# Substitutions in a minibinder against a bacterial carrier domain-containing protein

Target, a bacterial carrier domain-containing protein (possibly one domain of it): MRILEELEKVLLAEIAVGLGKTSLEPDEDLLEQGIIDSLGLMKLIAFMEKTFDIKIIDEEIIPENFQCLNSMVKLVEQQMQNQAV

Starting design, a 91-residue minibinder: SLEELVANLRIELEVLEKLHEAIKNDDDPSDEILADIQKVIDHLKVFFAYDDPRKAPIPAADLSKMILDVIIKAPQKFKSIVMDVYEEVMN

Structure prediction before any mutation:
Amino acid sequence: MRILEELEKVLLAEIAVGLGKTSLEPDEDLLEQGIIDSLGLMKLIAFMEKTFDIKIIDEEIIPENFQCLNSMVKLVEQQMQNQAV
Amino acid sequence: SLEELVANLRIELEVLEKLHEAIKNDDDPSDEILADIQKVIDHLKVFFAYDDPRKAPIPAADLSKMILDVIIKAPQKFKSIVMDVYEEVMN
Repeated sequence: MRILEELEKVLLAEIAVGLGKTSLEPDEDLLEQGIIDSLGLMKLIAFMEKTFDIKIIDEEIIPENFQCLNSMVKLVEQQMQNQAV
Repeated sequence: SLEELVANLRIELEVLEKLHEAIKNDDDPSDEILADIQKVIDHLKVFFAYDDPRKAPIPAADLSKMILDVIIKAPQKFKSIVMDVYEEVMN
């Protein structure tokens, strides 16, 4: 499963629906551009937890972890590694 | 759409008010964070005083960004309150 592809798909399909975007650059700032709002962030967190079978703890809900696709990929990868048994 | 964005801002106002109260009642409240949140609450109240949201001094999209900024920077122990409010409203 490609983490980047799944995150881009949900962002385009469910969070950035009205923006007319068909793709996102992996290092494009999603917070500064307003592509992710707080409701979008909560939907995205729920998607990450369900799709990748991880928990996003409150300490990880910080701007640097959600700033762009690449940052979110690193967050998911870190949580998958940290929560693997 | 602008209508959906305005509806979301009403949800966000409730979130911010609950977050502000929770931080204020904490054992070690941050006056700076409280002031930042209150400033955004005040901007939202001004926004909702306008019949036409396009005439408000701060556009709805800018307010949405300001709201996310204060929520995501809030102390981690209060983020569960934010999540609970969103779950309540989204149901």

The site combines hydrophobic target residues (L39, M42, I61, I62 and P63) with the polar S38 and the charged D37, K43, D58 and E59. Three helices of the starting binder meet it. On helix 1, N8 lies against target L39 and E12 hydrogen-bonds to target S38. On helix 3, L68, I72 and Q76 run from target D37 and S38, past I62 and P63, to D58 and E59. On helix 4, K79 meets target D58 and I61, while M83, Y86 and M90 together cover target S38, L39, M42 and K43.

All structures and outcomes here are computed rather than measured, so each ranking is a prediction of binding. Each step alters the current lead, the best design so far, and is compared with it.

Step 1. K79E/M83Y ranks lower than the starting design. On binder helix 4, K79 rests against target D58 and I61 and hydrogen-bonds to the I61 backbone, while M83 lies on target M42. The variant cannot be placed reliably on the target, so its contacts are unknown. An aromatic ring may fit against M42 less easily than a flexible methionine, and glutamate cannot donate a hydrogen bond as lysine can, but the effects of the two substitutions cannot be separated.

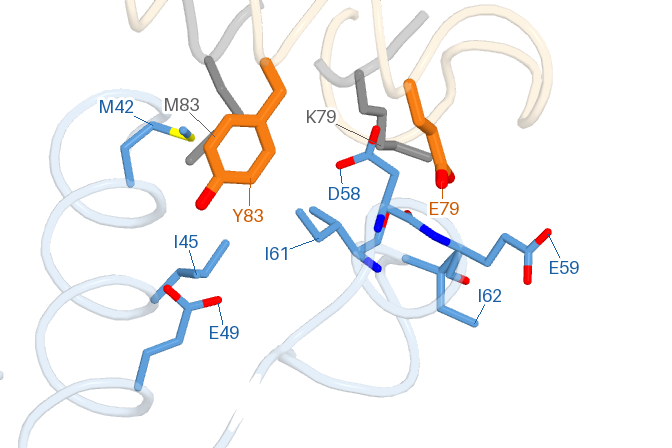
Close-up of K79E/M83Y, with old side chains in gray, new ones in orange and target residues, including M42, D58 and I61, in blue. In every panel, a dashed line is a polar contact in that particular model; a bond that most other predictions lack is treated as absent in the text.

Step 2. K79N also ranks lower. Asparagine is shorter than lysine and uncharged, and the binding mode becomes uncertain with it. It may fail to reach target I61 as K79 does, although there is no dependable structure to show whether that accounts for the drop.

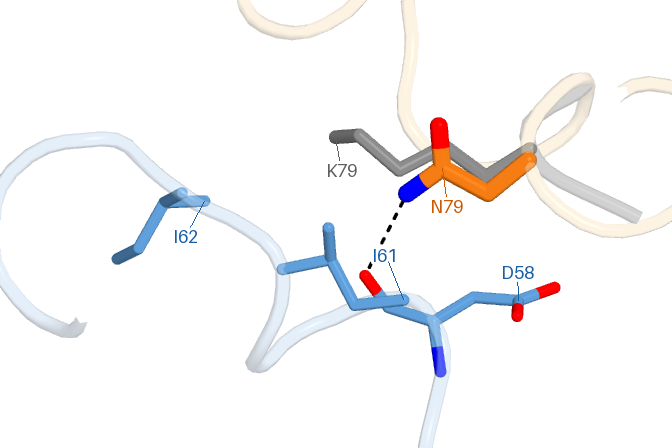
K79N beside target D58, I61 and I62.

Step 3. With E12R/I71H, the design ranks lower. Both binder positions face target S38: E12 hydrogen-bonds to it from helix 1, and I71 grazes it from helix 3. No well-defined complex emerges for the variant. A long, positive arginine could disrupt the hydrogen bond, but the polar histidine may contribute too.

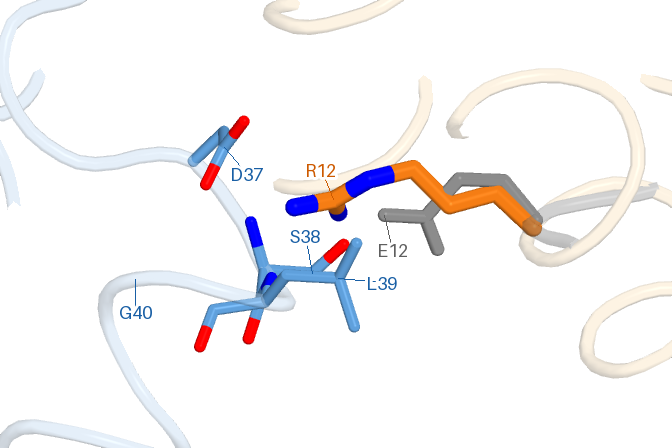
E12R near target D37, S38, L39 and G40, with the variant superimposed on the earlier design's pose.

Step 4. E12T/L68P ranks below the current lead. It changes both the glutamate that bonds to target S38 and the helix 3 leucine that covers target D37 and S38, and the resulting placement is unreliable. Proline lacks the backbone NH that a helix uses for hydrogen bonding, so it may distort helix 3 as well as remove the leucine's packing. The pair does not reveal how threonine would fare alone.

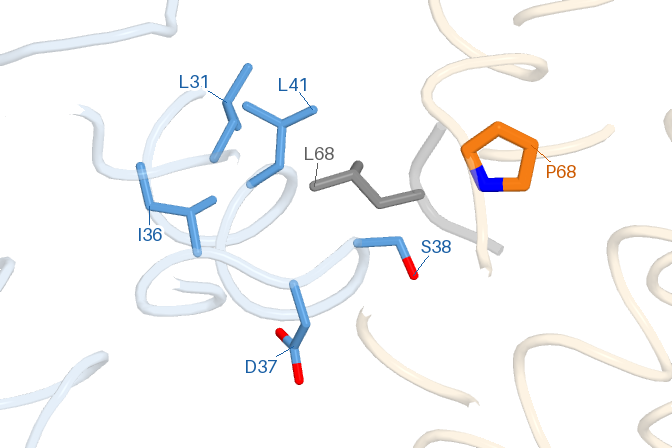
L68P overlaid on the earlier design's pose, with target L31, I36, D37, S38 and L41.

Step 5. The single substitution E12H ranks lower. The model finds no convincing arrangement for this variant. A plausible inference is that histidine's rigid ring, although capable of hydrogen bonding, cannot approach target S38 as the flexible glutamate does.

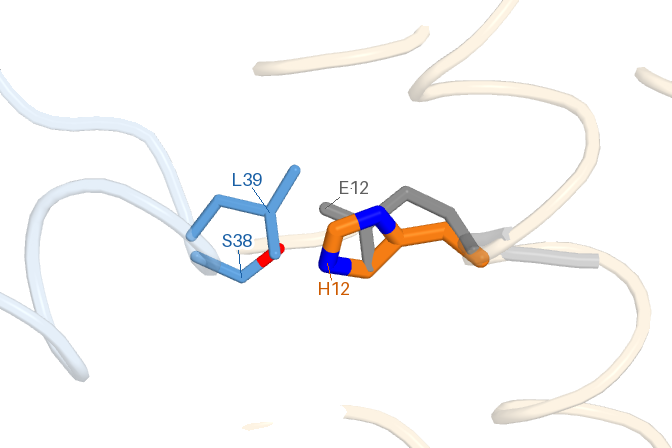
E12H beside target S38 and L39, with the variant placed on the earlier design's pose.

Step 6. E12Y lowers the ranking as well, and its position on the target is uncertain. Tyrosine offers a hydroxyl, but at the far end of a large ring, which probably makes it a poor replacement for binder E12 as a partner for target S38.

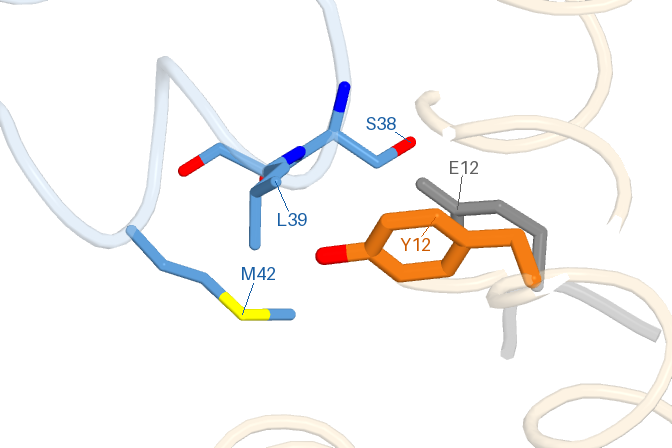
E12Y with target S38, L39 and M42.

Step 7. E12S ranks about level with the current lead and is not carried forward. Binder S12 keeps the hydrogen bond to target S38 that E12 makes. A negative charge therefore appears dispensable here. The position seems to need a polar group that can meet S38 without the bulk of a ring or of arginine.

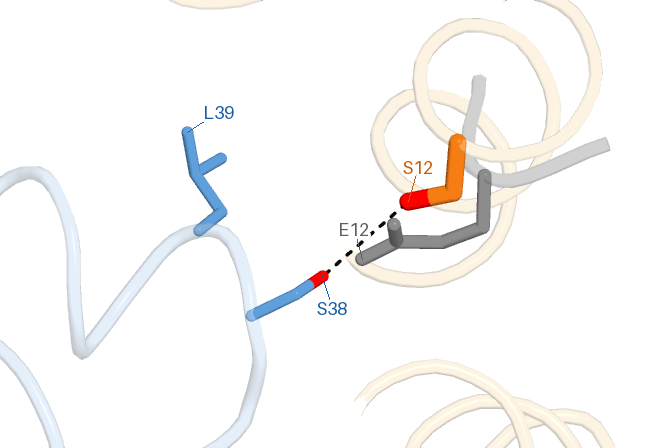
E12S next to target S38 and L39.

Step 8. K79D leaves the ranking essentially unchanged, and the starting design remains the current lead. Binder D79 still touches target D58, now bringing like charges together, and loses both the packing and the hydrogen bond with target I61. Neither the positive charge nor those I61 contacts can therefore be essential in this design. The contacts do not explain why aspartate is tolerated when the similarly sized asparagine is not.

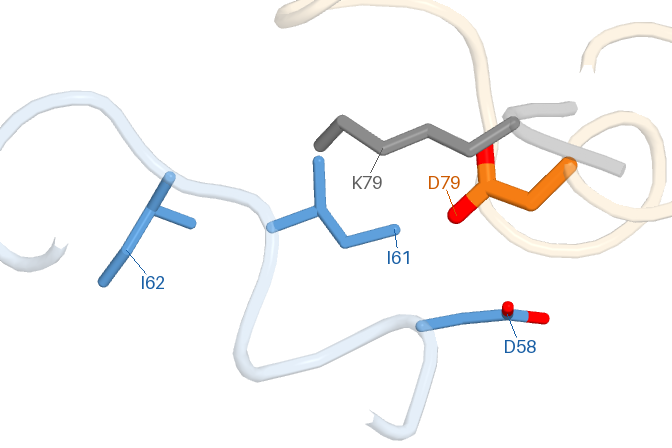
K79D alongside target D58, I61 and I62.

Step 9. V15I ranks far higher and becomes the current lead. On binder helix 1, V15 has no persistent contact with the target, whereas isoleucine, one carbon larger, just reaches target L39. Elsewhere, binder K65 gains a salt bridge with target E32 and binder M90 meets target M42, while packing is lost between binder Q76 and target D58 and between binder K79 and target I61. The light touch on L39 seems too small to explain so large a gain, and the extra bulk may instead adjust how the helices sit on the site.

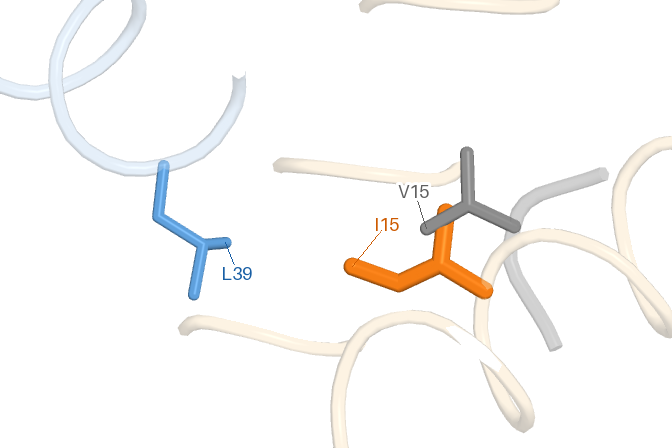
V15I and target L39.

Step 10. Y86F ranks far lower than the new lead. Y86, on binder helix 4, hydrogen-bonds to target S38 and lies against S38, L39 and M42. Phenylalanine, lacking the hydroxyl, leaves S38 and contacts target L39, M42 and K43. Binder V82 and M83 gain packing with target M42 and I45, respectively, but M83 parts from target I61, and binder K65 loses its salt bridge and backbone hydrogen bond with target E32. The hydroxyl probably helps to position this lead in a way that added hydrophobic contact does not replace.

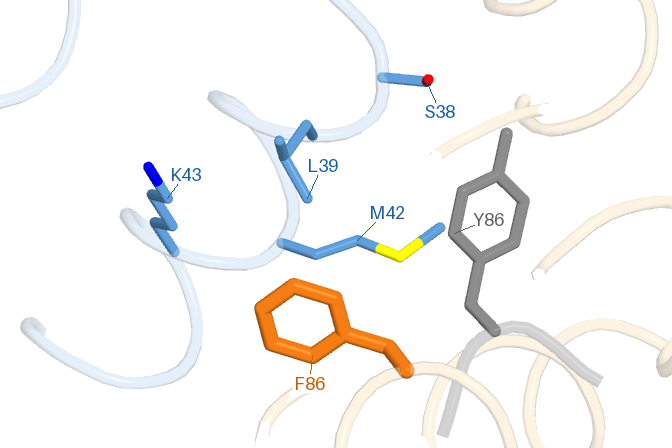
Y86F among target S38, L39, M42 and K43.

Step 11. Q76S gives a lower ranking. At this helix 3 position, serine touches target E59 just as glutamine does, so the visible differences lie elsewhere. Binder E12 gains a hydrogen bond to the target L39 backbone, binder K79 regains packing with target I61, and the backbone of binder S80 bonds to target D58. The salt bridge from binder K65 to target E32 disappears, as in step 10. That loss may outweigh the gains, although no variant tests K65 directly.

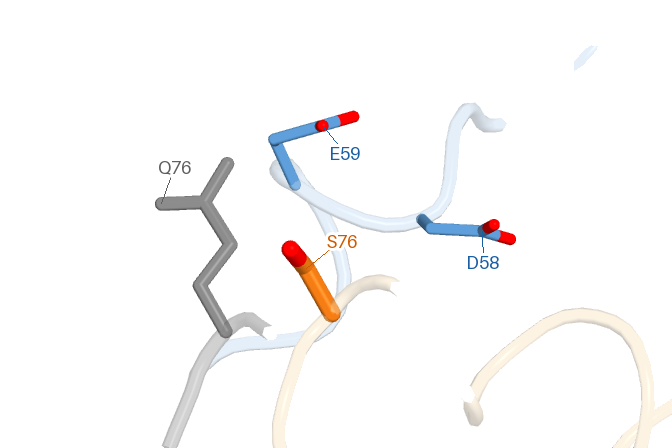
Q76S near target D58 and E59.

Step 12. L68Q ranks far lower and yields no trustworthy complex. In the current lead, binder L68 sits against target D37 and S38. Glutamine is generally comfortable in a helix, so unlike the proline in step 4 it points mainly to the loss of hydrophobic packing. A nonpolar side chain appears to suit this position even though those target neighbors are polar.

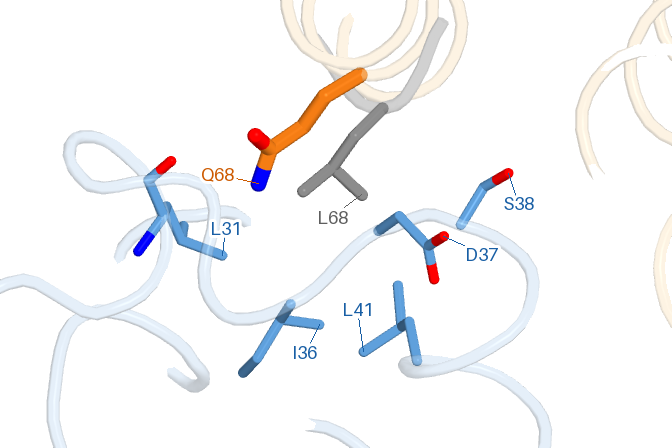
L68Q superimposed on the earlier design's pose, with target L31, I36, D37, S38 and L41.

Step 13. E12R, now on its own, ranks far below the current lead. Here binder E12 both hydrogen-bonds to target S38 and leans on target L39, while the arginine variant has no clear binding mode. Any attraction to the nearby acidic target D37 is evidently insufficient. Together with histidine, tyrosine and serine, the result suggests that fit beside S38 matters more than complementary charge.

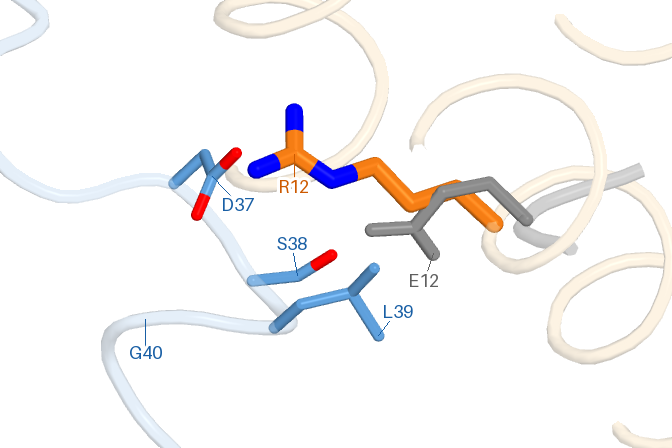
E12R with target D37, S38, L39 and G40, shown in the earlier design's pose.

Step 14. With Y50I, the ranking is again far lower. Y50 lies in a binder loop and makes no lasting contact with the target, yet the variant cannot be positioned with confidence. Interface contacts do not explain this result. The tyrosine may support the binder's own fold in a way that the smaller, branched isoleucine cannot.

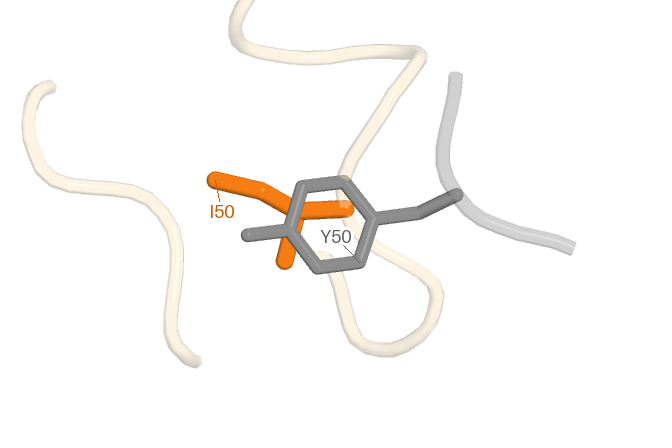
Y50I, with no target residue close enough to be drawn.

Step 15. I67V/F78Y ranks higher, and both substitutions join V15I in the current lead. Binder residue 67, on helix 3, only brushes target S38 before and after, and loop residue 78 has no stable target contact in either form. New hydrogen bonds appear elsewhere, from binder N8 to target D37, from binder E12 to the target S38 backbone, and from binder Q76 to the target E59 backbone. The benefit is probably indirect, through small changes in the binder's packing, and cannot be assigned to either substitution alone.

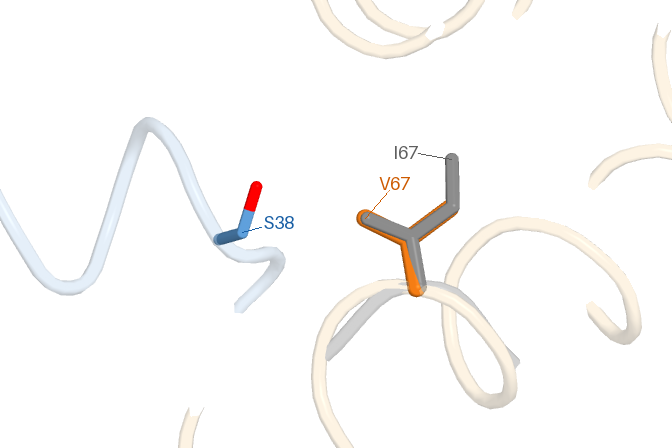
I67V beside target S38.

Step 16. P75L ranks higher and is kept. P75, on binder helix 3, makes no consistent contact with the target, whereas L75 nestles against target L41, I45 and I61. The binder shifts on the site: its I71 now lies against target S38 and M42, and its Q76 hydrogen-bonds to the target I61 backbone. In exchange, binder K65 loses its hydrogen bond to the target E32 backbone, and binder L68 and I72 leave target D37 and I62, respectively. Leucine probably helps by covering a hydrophobic patch, and removing proline may also make the helix more regular.

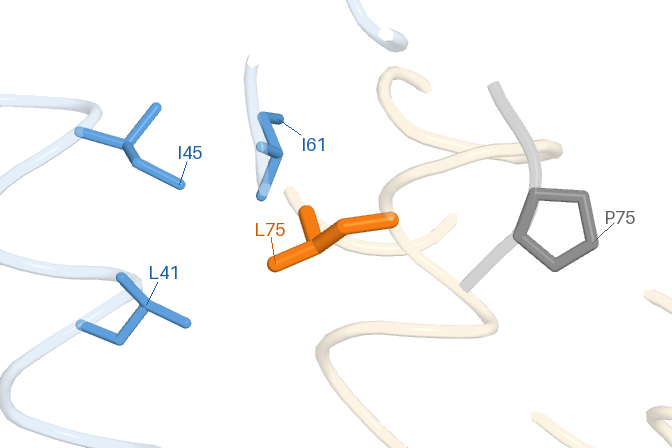
P75L with target L41, I45 and I61, the old binder superimposed on the new pose.

The best design overall is V15I/I67V/P75L/F78Y. It ranks far higher than the starting design, and its interface is predicted with confidence.

Final sequence: SLEELVANLRIELEILEKLHEAIKNDDDPSDEILADIQKVIDHLKVFFAYDDPRKAPIPAADLSKMVLDVIIKALQKYKSIVMDVYEEVMN

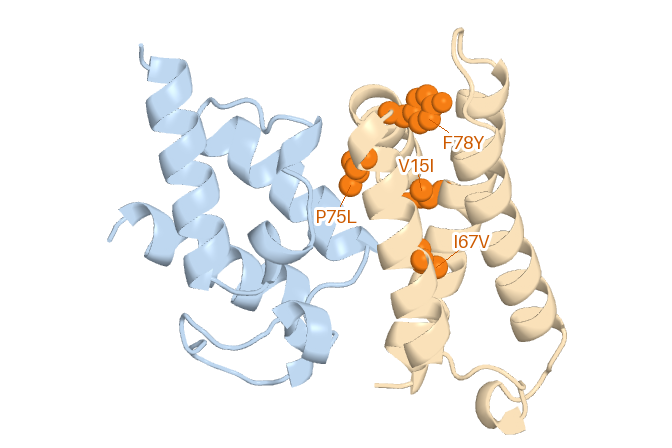
The whole final complex, with the target in pale blue, the binder in pale orange and side chains that differ from the start as orange spheres.

Against this target, the predictions favor a hydrophobic center that covers target L39, L41, M42, I45 and I61. Binder L68, I71, I72 and L75 supply it from helix 3, and V82, M83 and Y86 from helix 4, while I11 on helix 1 meets target L39. Single substitutions support leucine at binder positions 68 and 75 and isoleucine at 15. Tyrosine is favored over phenylalanine at 86, although its hydrogen bond to target S38 is absent from the final interface, where it rests on target M42 and K43. Binder V67 and Y78 are supported only as a pair.

Around that center, the predictions favor well-placed polar groups. Binder position 12 suits a hydrogen-bond partner for target S38, either glutamate or, in the starting design, serine. In the final complex, binder N8 bonds to target D37 and binder Q76 to the target I61 backbone. Binder K79 forms a salt bridge with target E49 and bonds to the target I56 backbone, though aspartate is tolerated in its place in the starting design. The changes to avoid in the binder, on these predictions, are arginine, histidine or tyrosine at 12, glutamine and probably proline at 68, serine at 76, asparagine at 79, phenylalanine at 86, and isoleucine in place of Y50, even though that residue lies outside the interface.